# Side-chain changes in a nanobody directed at an organic solvent tolerance-like protein

Target, an organic solvent tolerance-like N-terminal domain-containing protein from Gammaproteobacteria: MKSIFNLFCLTIVILASHYASANQNEFKINAEIIDYDPSKKIISLDGAISMTSDDFQISGTTATISMNDEVISIEGNPAKINLQNPEKIFGEAKQIKYTPAKEISLVGEAVLRTKDGELKSKKILYQLGVSN

Starting binder, a 120-residue nanobody (VHH): QVQLQESGGGLVQPGGSLRLSCAASGSIDNLIIMGWYRQAPGKQREQVATILNVGLTNYADSVKGRFTISRDNAKNTVYLQMNSLKPEDTAVYYCNAKDIRGRNTIEESWGQGTQVTVSS

Predicted starting complex, target first:
């Protein structure tokens, strides 16, 4: 049996079973629309965006995943990002650009919380994984 | 449509290391998620590690700090570096991939599995 979650989410589904949920700490990507543009190599997500696992939560109203730029771009009121590893980071803004293992860019009423404290600004650029 | 071929399994002593590889072939559009799962005899299949096409990773708690997932998007290949192996890591390891085939259309594929045995 094959299940398709067109209205709710992209999930990891074991074929030939009912709504066998991949509740075991897997990536879950939820959006009302998920589409891929092969000419631009961009995945577009629209409507109630959620990307979650135990190690991160990302939410907003629209998003793109750009393979060429290796970036996740999220917009929302606010867009939010919560990372647990290797650093505990919470961010929110109107626009967030997240380059895994490299940086987080927060634009528009930006708030960033790290182990070192809280910052608020119109724009924050935060480098990930840099000790120096 | 997407075919997955695992390699790199085998028998190792506790504390040893293995590197698994999984190459995807066939009709591929966008492998948004690739990953590794494992199943020991008499147990449910469990997620070991997954990786998004832009490098965002997720690990099971039992392997954090010991296993590292990576991928080469140009080769459509995912890797699992397994260090400090324990007897409880003994299982068949399966490759999994999610390919975005169109608007709200996702194709999931599984490999046939590769045996990892950690003998104590």
């Amino acid at each position: 049996m094959k299940s398709i979650f067109n209205l709710f989410c992209l999930t990891i589904v074991i074929l030939a079973s009912h709504y066998a949920s991949a509740n075991q700490n897997e990536f879950k990507i939820n959006a009302e629309i998920i589409d891929y543009d092969p000419s631009k190599k961009i995945i577009s997500l629209d409507g109630a965006i959620s990307m979650t696992s135990d190690d991160f939560q990302i939410s907003g109203t629209t998003a793109t995943i750009s393979m060429n730029d290796e970036v996740i771009s999220i917009e929302g009121n606010p867009a939010k990002i919560n990372l647990q590893n290797p650093e505990k980071i919470f961010g929110e803004a109107k626009q967030i650009k997240y380059t895994p293992a490299k940086e987080i860019s927060l634009v528009g009423e930006a708030v960033l919380r790290t182990k070192d404290g809280e910052l608020k600004s119109k724009k924050i650029l935060y480098q990930l994984g840099v000790s120096n | 449509q997407v075919q997955l071929q695992e390699s790199g399994g085998g028998l190792v002593q506790p504390g040893g290391s293995l590197r698994l590889s999984c190459a995807a072939s066939g009709s591929i559009d966008n492998l948004i998620i690739m990953g590794w799962y494992r199943q020991a005899p008499g147990k449910q299949r469990e997620q070991v590690a997954t990786i998004l096409n832009v490098g965002l990773t997720n690990y099971a708690d039992s392997v954090k700090g010991r296993f590292t997932i990576s991928r080469d998007n140009a080769k459509n290949t995912v890797y699992l570096q397994m260090n400090s192996l324990k007897p409880e890591d003994t299982a068949v390891y399966y490759c999994n991939a999610k390919d975005i085939r169109g608007r709200n259309t996702i194709e999931e594929s599984w490999g046939q599995g590769t045996q990892v045995t950690v003998s104590s």

The site consists mainly of target β-strands and adjoining loops. The binder's CDR2 covers a hydrophobic surface that includes target F27, F56, I65, M67, I72 and Y98, while CDR1 meets target F27, I29, Y36 and I43. CDR3 runs along the target strand from E32 to Y36 and forms hydrogen bonds with its backbone.

All structures and binding effects described here are computed rather than measured. Each round applies two binder mutations to the working design, meaning the best design up to that point, and is judged against it.

## Round 1. N53V/K98R

N53V/K98R is predicted to improve affinity for the target. Binder position 53 in CDR2 rests against target M67 both before and after, but valine offers the methionine a nonpolar surface in place of an amide. In CDR3, binder K98 only grazes target I12 and V13, and R98 is similarly marginal beside target E26 and F27. The better hydrophobic match at position 53 is a plausible cause, although neither mutation is tested alone. Both enter the working design.

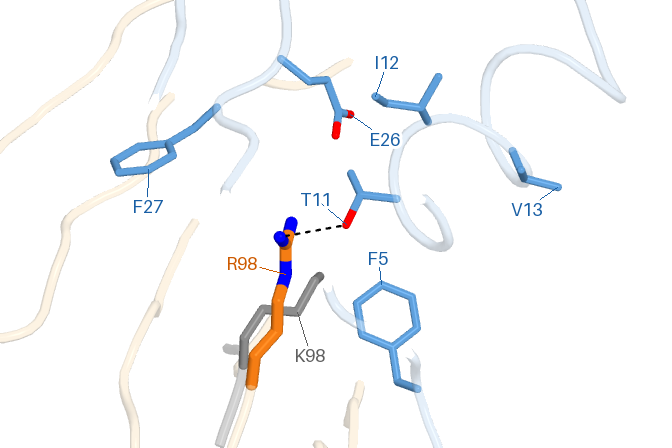
Binder K98R near target I12, V13, E26 and F27, with the old side chain in gray, the new one in orange and target residues in blue. Throughout, dashed lines are the polar contacts of just the one model drawn; a bond that most other predictions lack is treated as absent in the text.

## Round 2. L56A/N104Q

The computed effect of L56A/N104Q on binding is strongly unfavorable. Binder L56 in CDR2 lies among target F27, F56, Y98 and P100, whereas alanine reaches only the proline. In CDR3, binder N104 hydrogen-bonds to the backbone of target E32 and I34, and the longer glutamine merely leans on the first of these. Binder R103 also loses its hold on target D35, and new contacts from binder L52 and N58 do not compensate. Either the vacated space or the lost strand bonds could be responsible, and the pair is discarded.

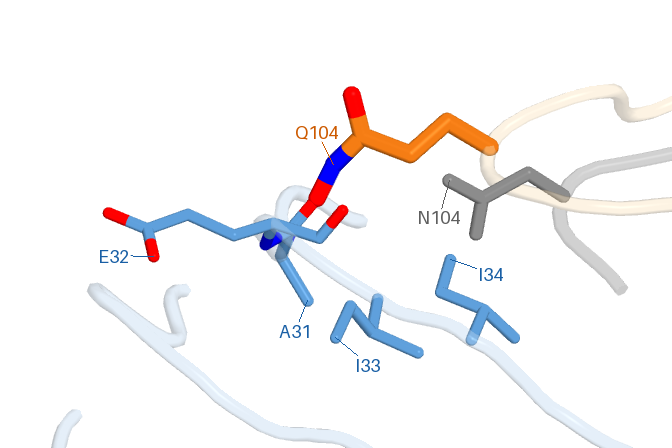
Binder N104Q beside target A31, E32, I33 and I34.

## Round 3. V54E/Y59R

For the V54E/Y59R variant, binding is expected to be much weaker than that of the working design. No reliable bound arrangement emerges, so only the earlier contacts of these CDR2 residues offer clues. Binder V54 sits against target I65, E70 and I72, while binder Y59 scarcely reaches target D55. A glutamate at position 54 would put negative charge beside two isoleucines and another carboxylate, which is probably costly. Neither mutation is kept.

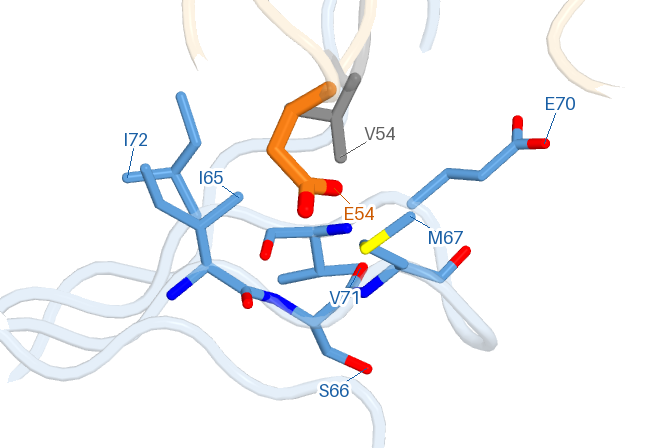
Binder V54E, overlaid on the earlier design's pose, with target I65, M67, E70 and I72.

## Round 4. I106G/E107Y

According to the modelling, I106G/E107Y likely diminishes binding severely. In the working design's CDR3, I106 contacts target I34 and E107 has no lasting partner on the target. The variant cannot be placed with confidence. Glycine removes a hydrophobic side chain and may loosen the loop that follows the target strand, but the tyrosine's contribution is unknown. The working design is unchanged.

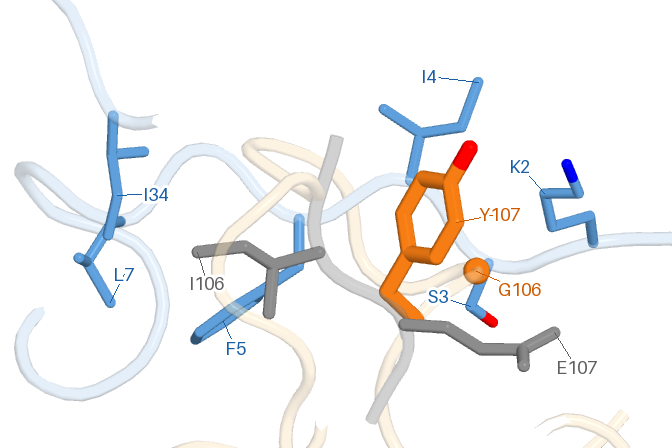
Binder I106G/E107Y with target K2, S3, I4, F5, L7 and I34.

## Round 5. N30W/R103S

With N30W/R103S, the binder is expected to bind far less tightly. Tryptophan at CDR1 position 30 retains the contacts with target Y36 and I43 and adds target K41 and M67. Serine at CDR3 position 103 gives up the arginine's packing against target I33 and D35, along with the backbone hydrogen bond to the latter. Binder D29, Q47 and N73 also gain contacts. The loss along the strand may outweigh these gains, or the indole may be too bulky for its place. The pair is dropped.

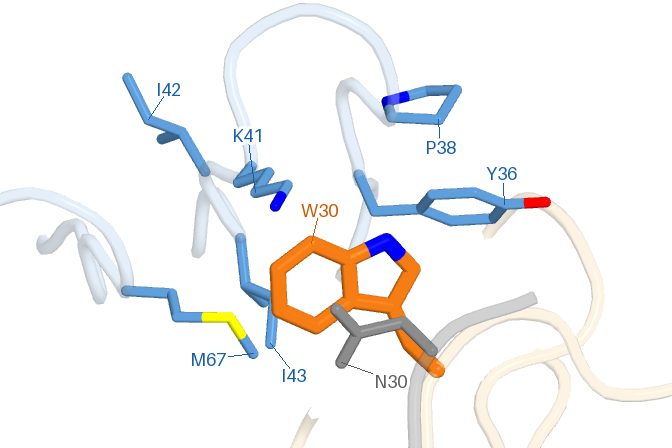
Binder N30W among target Y36, K41, I43 and M67.

## Round 6. L52W/R98L

L52W/R98L is predicted to give a much poorer binder than the working design. Binder L52 in CDR2 fits against target F27 and I65, whereas binder R98 lies at the fringe of the interface. The variant's pose is too uncertain to yield contacts. Tryptophan may overfill a space suited to leucine, though an effect of removing the charge at position 98 cannot be excluded. Both mutations are set aside.

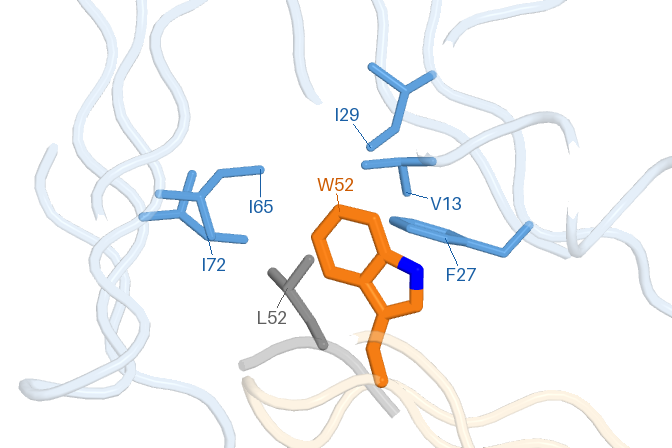
Binder L52W with target V13, F27, I29, I65 and I72.

## Round 7. R101K/E108P

R101K/E108P leaves predicted affinity about where it was. Neither CDR3 position makes persistent contact with the target before or after mutation, which may explain why even a proline is tolerated. Binder Q47 in the framework gains a hydrogen bond to the backbone of target F27, without evident net benefit. The mutations are not carried forward.

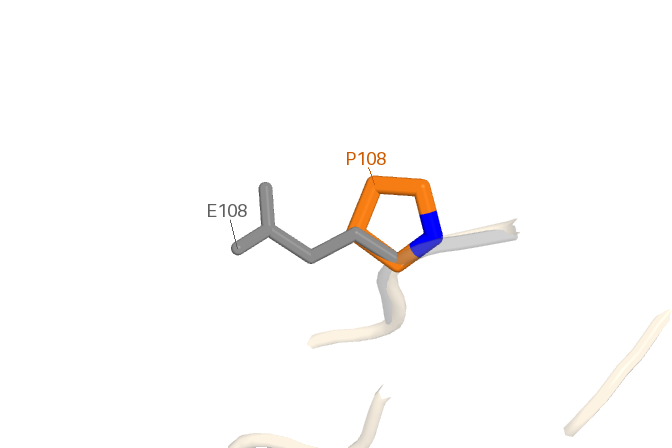
Binder E108P, with the old binder overlaid on the new pose and no target residue near enough to be drawn.

## Round 8. L56I/E107Y

The modelled effect of L56I/E107Y on binding is unfavorable. Isoleucine at binder position 56 still touches target F27, F56, Y98 and P100, and binder position 107 still has no steady contact. However, the binder shifts on the target. It gains a few contacts, but binder N30 leaves target I43, binder V54 leaves target I65, and the salt bridge from binder K64 to target D55 breaks. The β-branched isoleucine may seat CDR2 differently, despite having the same volume as leucine. The working design stands.

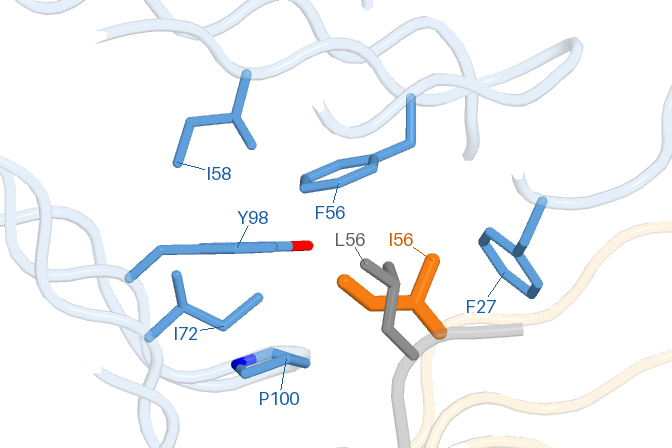
Binder L56I among target F27, F56, Y98 and P100.

## Round 9. G102D/T105I

Binding of the G102D/T105I variant is expected to fall well short of the working design's. Binder G102 in CDR3 brushes target I34 and D35, whereas the aspartate makes no stable contact, and neither residue at binder position 105 engages the target. The neighboring binder R103 loses its backbone hydrogen bond to target D35, although binder D29 and V54 each gain a contact. Aspartate might be repelled by target D35 or might restrict a turn that glycine permits. The pair is not retained.

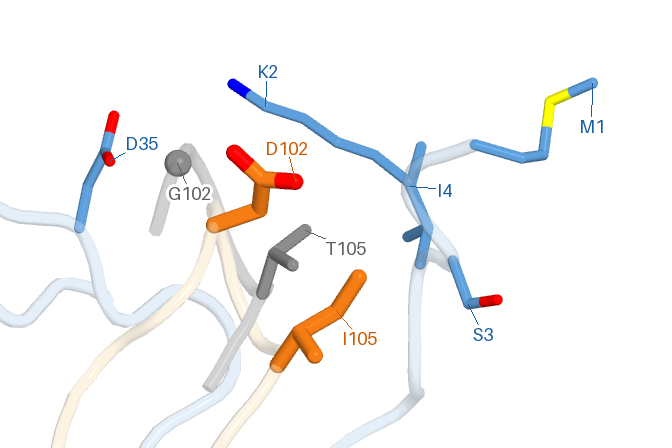
Binder G102D/T105I with target M1, K2, S3, I4 and D35.

## Round 10. N58Y/R103Y

The calculations suggest that N58Y/R103Y greatly diminishes binding. Binder N58 in CDR2 lies against target F27 and S53 and hydrogen-bonds to the serine, while binder R103 engages target I33 and D35. No dependable complex is obtained for the variant. Rigid aromatic rings probably substitute poorly for a compact amide and a flexible cation, but the two effects cannot be separated. Neither tyrosine is adopted.

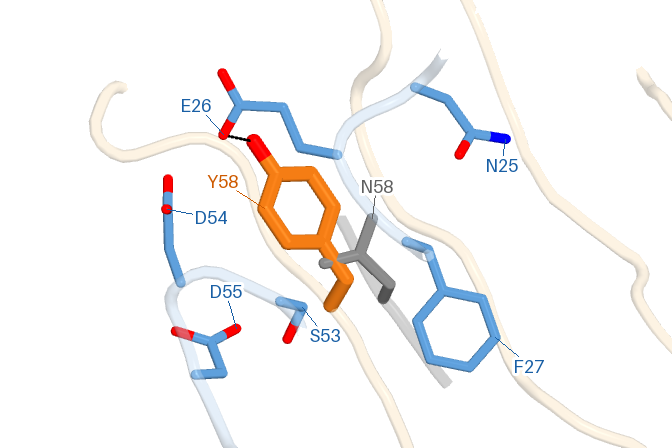
Binder N58Y near target N25, F27, S53 and D55.

## Round 11. T50V/V54I

With T50V/V54I, the binder is expected to bind less tightly. In CDR2, valine at position 50 turns a glancing contact with target F27 into full packing. Isoleucine at binder position 54 keeps target E70 and I72 but trades target I65 for P100, and binder N30 loses target I43. One additional carbon may be enough to move position 54 out of its best fit, though the mutation is not isolated here. The working design stays as it is.

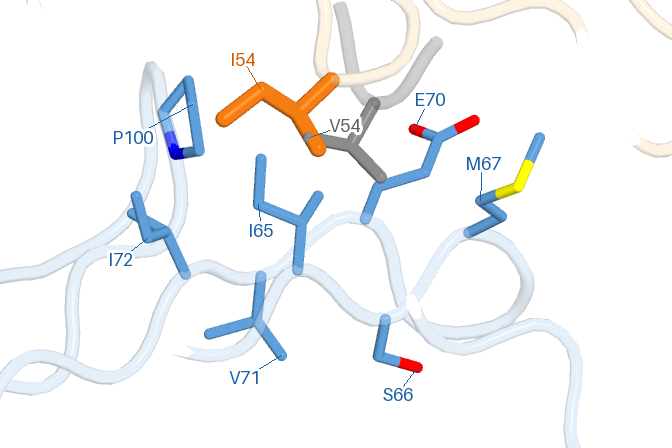
Binder V54I with target I65, E70, I72 and P100.

## Round 12. T57L/I100V

T57L/I100V is predicted to make a poorer binder than the working design. Binder position 57 in CDR2 remains peripheral, moving from the edge of target D55 and F56 to that of target F27. Valine at CDR3 position 100 keeps target I34, Y36 and I43 and adds target D35. Elsewhere, binder D29, I32 and N73 gain contacts, while binder N30 and R103 lose packing against target I43 and D35, respectively. These mixed changes do not clearly explain the result, and the pair is dropped.

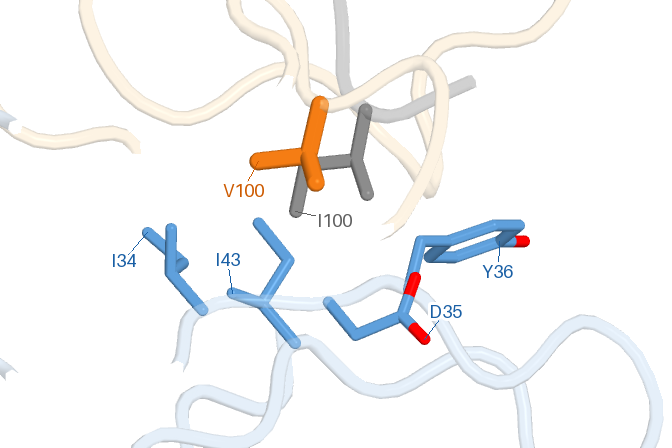
Binder I100V beside target I34, D35, Y36 and I43.

## Round 13. I32V/I100V

I32V/I100V sharply weakens predicted affinity for the target. Shortening binder I32 in CDR1 preserves the contact with target I43 but loses target I29. Binder V100 now reaches only target Y36, without the contacts to target I34 and I43 that it kept in round 12. The two binder isoleucines share target I43, so trimming both plausibly leaves one hydrophobic cluster underfilled. Both remain isoleucine in the working design.

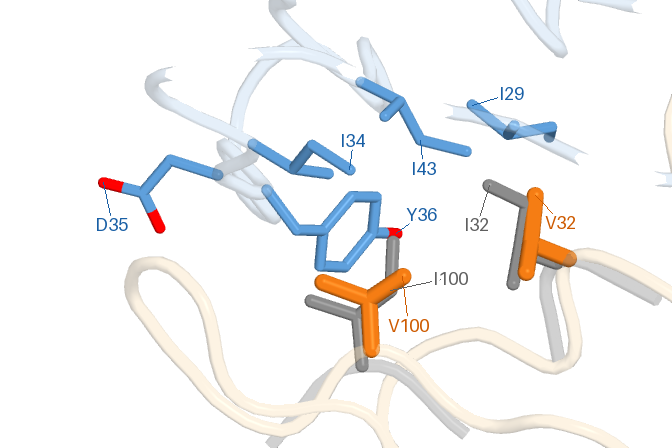
Binder I32V/I100V with target I29, I34, Y36 and I43.

## Round 14. I32R/L56F

The computed effect of I32R/L56F on binding is highly unfavorable. The variant has no well-defined position on the target. Arginine would bring a charge to where binder I32 meets target I29 and I43, and phenylalanine would need more room than binder L56 occupies among target F27, F56, Y98 and P100. Either change could disturb the hydrophobic interface, and neither is kept.

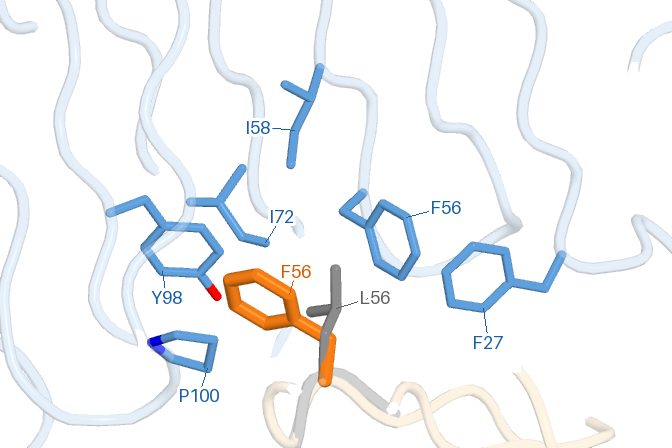
Binder L56F, overlaid on the earlier design's pose, with target F27, F56, Y98 and P100.

## Round 15. L52P/Y59F

For L52P/Y59F, much weaker binding than the working design's is expected. The modelled complex is unreliable, leaving the new contacts unknown. Proline would remove the leucine surface that binder position 52 presents to target F27 and I65, and could also distort the CDR2 backbone. Losing the hydroxyl of binder Y59, which only skims target D55, seems the milder change. The pair is discarded.

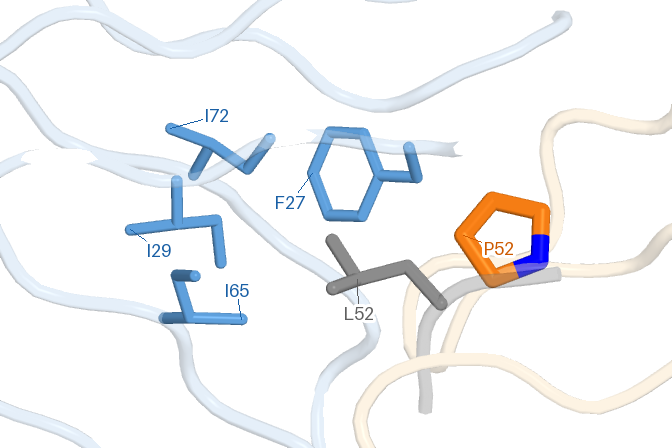
Binder L52P with target F27, I29, I65 and I72.

## Round 16. N30V/I106V

According to the modelling, N30V/I106V likely enhances binding. Valine at CDR1 position 30 keeps target Y36 and I43 and also reaches target M67. In CDR3, valine at position 106 retains only a faint contact with target I34, while binder I100 gains packing against target D35. A compact nonpolar residue plausibly suits the surroundings of position 30 better than an amide does. Tryptophan also reaches target M67 in round 5, but it is far larger and comes with R103S, so neither round isolates this position. Both mutations join the working design.

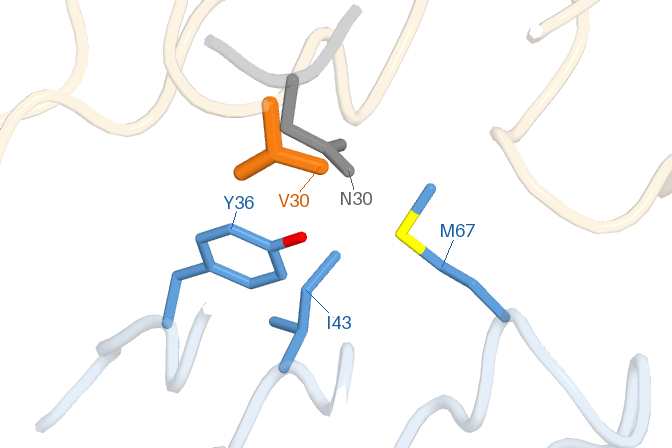
Binder N30V among target Y36, I43 and M67.

## Round 17. T50I/I100T

With T50I/I100T, the binder is expected to bind much less tightly than the updated working design. Binder position 50 contacts target F27 as either residue. Threonine at binder position 100 gives up packing against target I34, D35, Y36 and I43, keeping just a trace of the first. The pose moves, separating binder L52 from target I65 and I72, and binder R103 from target I33. A smaller, polar side chain at position 100 probably fails to anchor CDR3, although added bulk at position 50 may contribute. Neither mutation is retained.

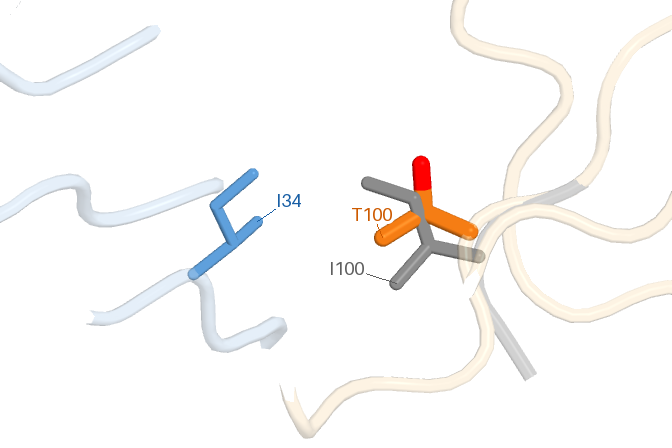
Binder I100T near target I34, with the old binder overlaid on the new pose.

## Round 18. I32R/V54F

I32R/V54F is predicted to yield a far poorer binder than the working design. As in round 14, which also includes I32R, no trustworthy pose is found. This is consistent with a penalty for placing charge against target I29 and I43. Phenylalanine at binder position 54 may also crowd target I65, E70 and I72, where valine fits. The working design is unchanged.

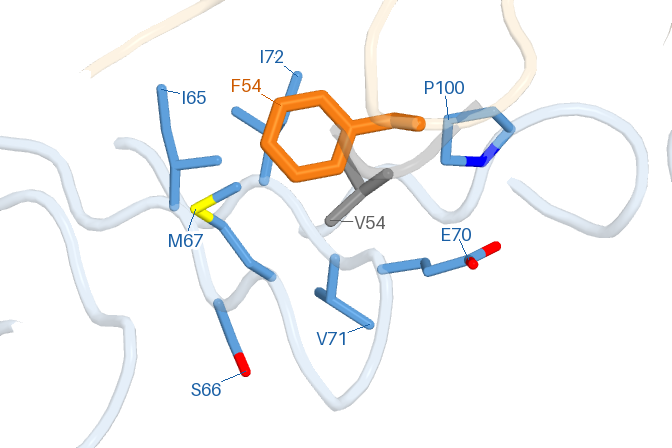
Binder V54F with target I65, M67, E70, I72 and P100.

## The final design and the preferences of the site

The best design is that of round 16. It carries N30V/N53V/K98R/I106V, has a confidently modelled interface, and is predicted to bind far better than the starting nanobody.

Final binder: QVQLQESGGGLVQPGGSLRLSCAASGSIDVLIIMGWYRQAPGKQREQVATILVVGLTNYADSVKGRFTISRDNAKNTVYLQMNSLKPEDTAVYYCNARDIRGRNTVEESWGQGTQVTVSS

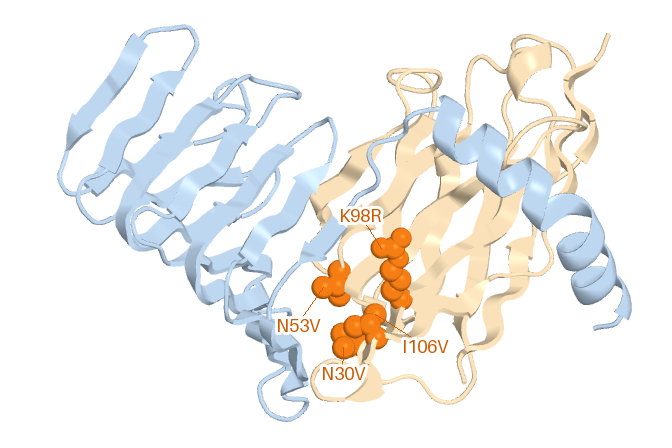
The whole final complex, with the target in pale blue, the binder in pale orange and the side chains that differ from the start as orange spheres.

The predictions favor a binder that covers the target's hydrophobic surface with closely sized aliphatic side chains. Because all mutations come in pairs, the preferences at single positions are inferences. In CDR2, binder L52 meets target F27, I65 and I72, binder V54 meets target I65, E70 and I72, and binder L56 meets target F27, F56 and Y98. Isoleucines at binder positions 32 and 100 together cover target I29, I34, Y36 and I43. Valine appears preferable to asparagine at binder positions 30 and 53, both beside target M67.

Around this core, the favored designs keep specific polar contacts. Binder R103 and N104 hold the target strand from E32 to D35, binder N58 hydrogen-bonds to target S53, and binder K64 pairs with target D55. Glycine at binder position 102 may help CDR3 maintain its contact with that strand.

The predictions disfavor variants that put charge at binder positions 32, 54 or 102, enlarge positions 52, 54, 56 or 58, shorten positions 32, 56 or 100, or replace R103 or N104. Variants with proline at 52, isoleucine at 56 or glycine at 106 also fare poorly, whereas the changes tried at the noncontacting positions 101 and 108 make little difference together. Overall, the predictions favor small nonpolar replacements for amides that face hydrophobic target residues, with the existing aliphatic core and strand hydrogen bonds left intact.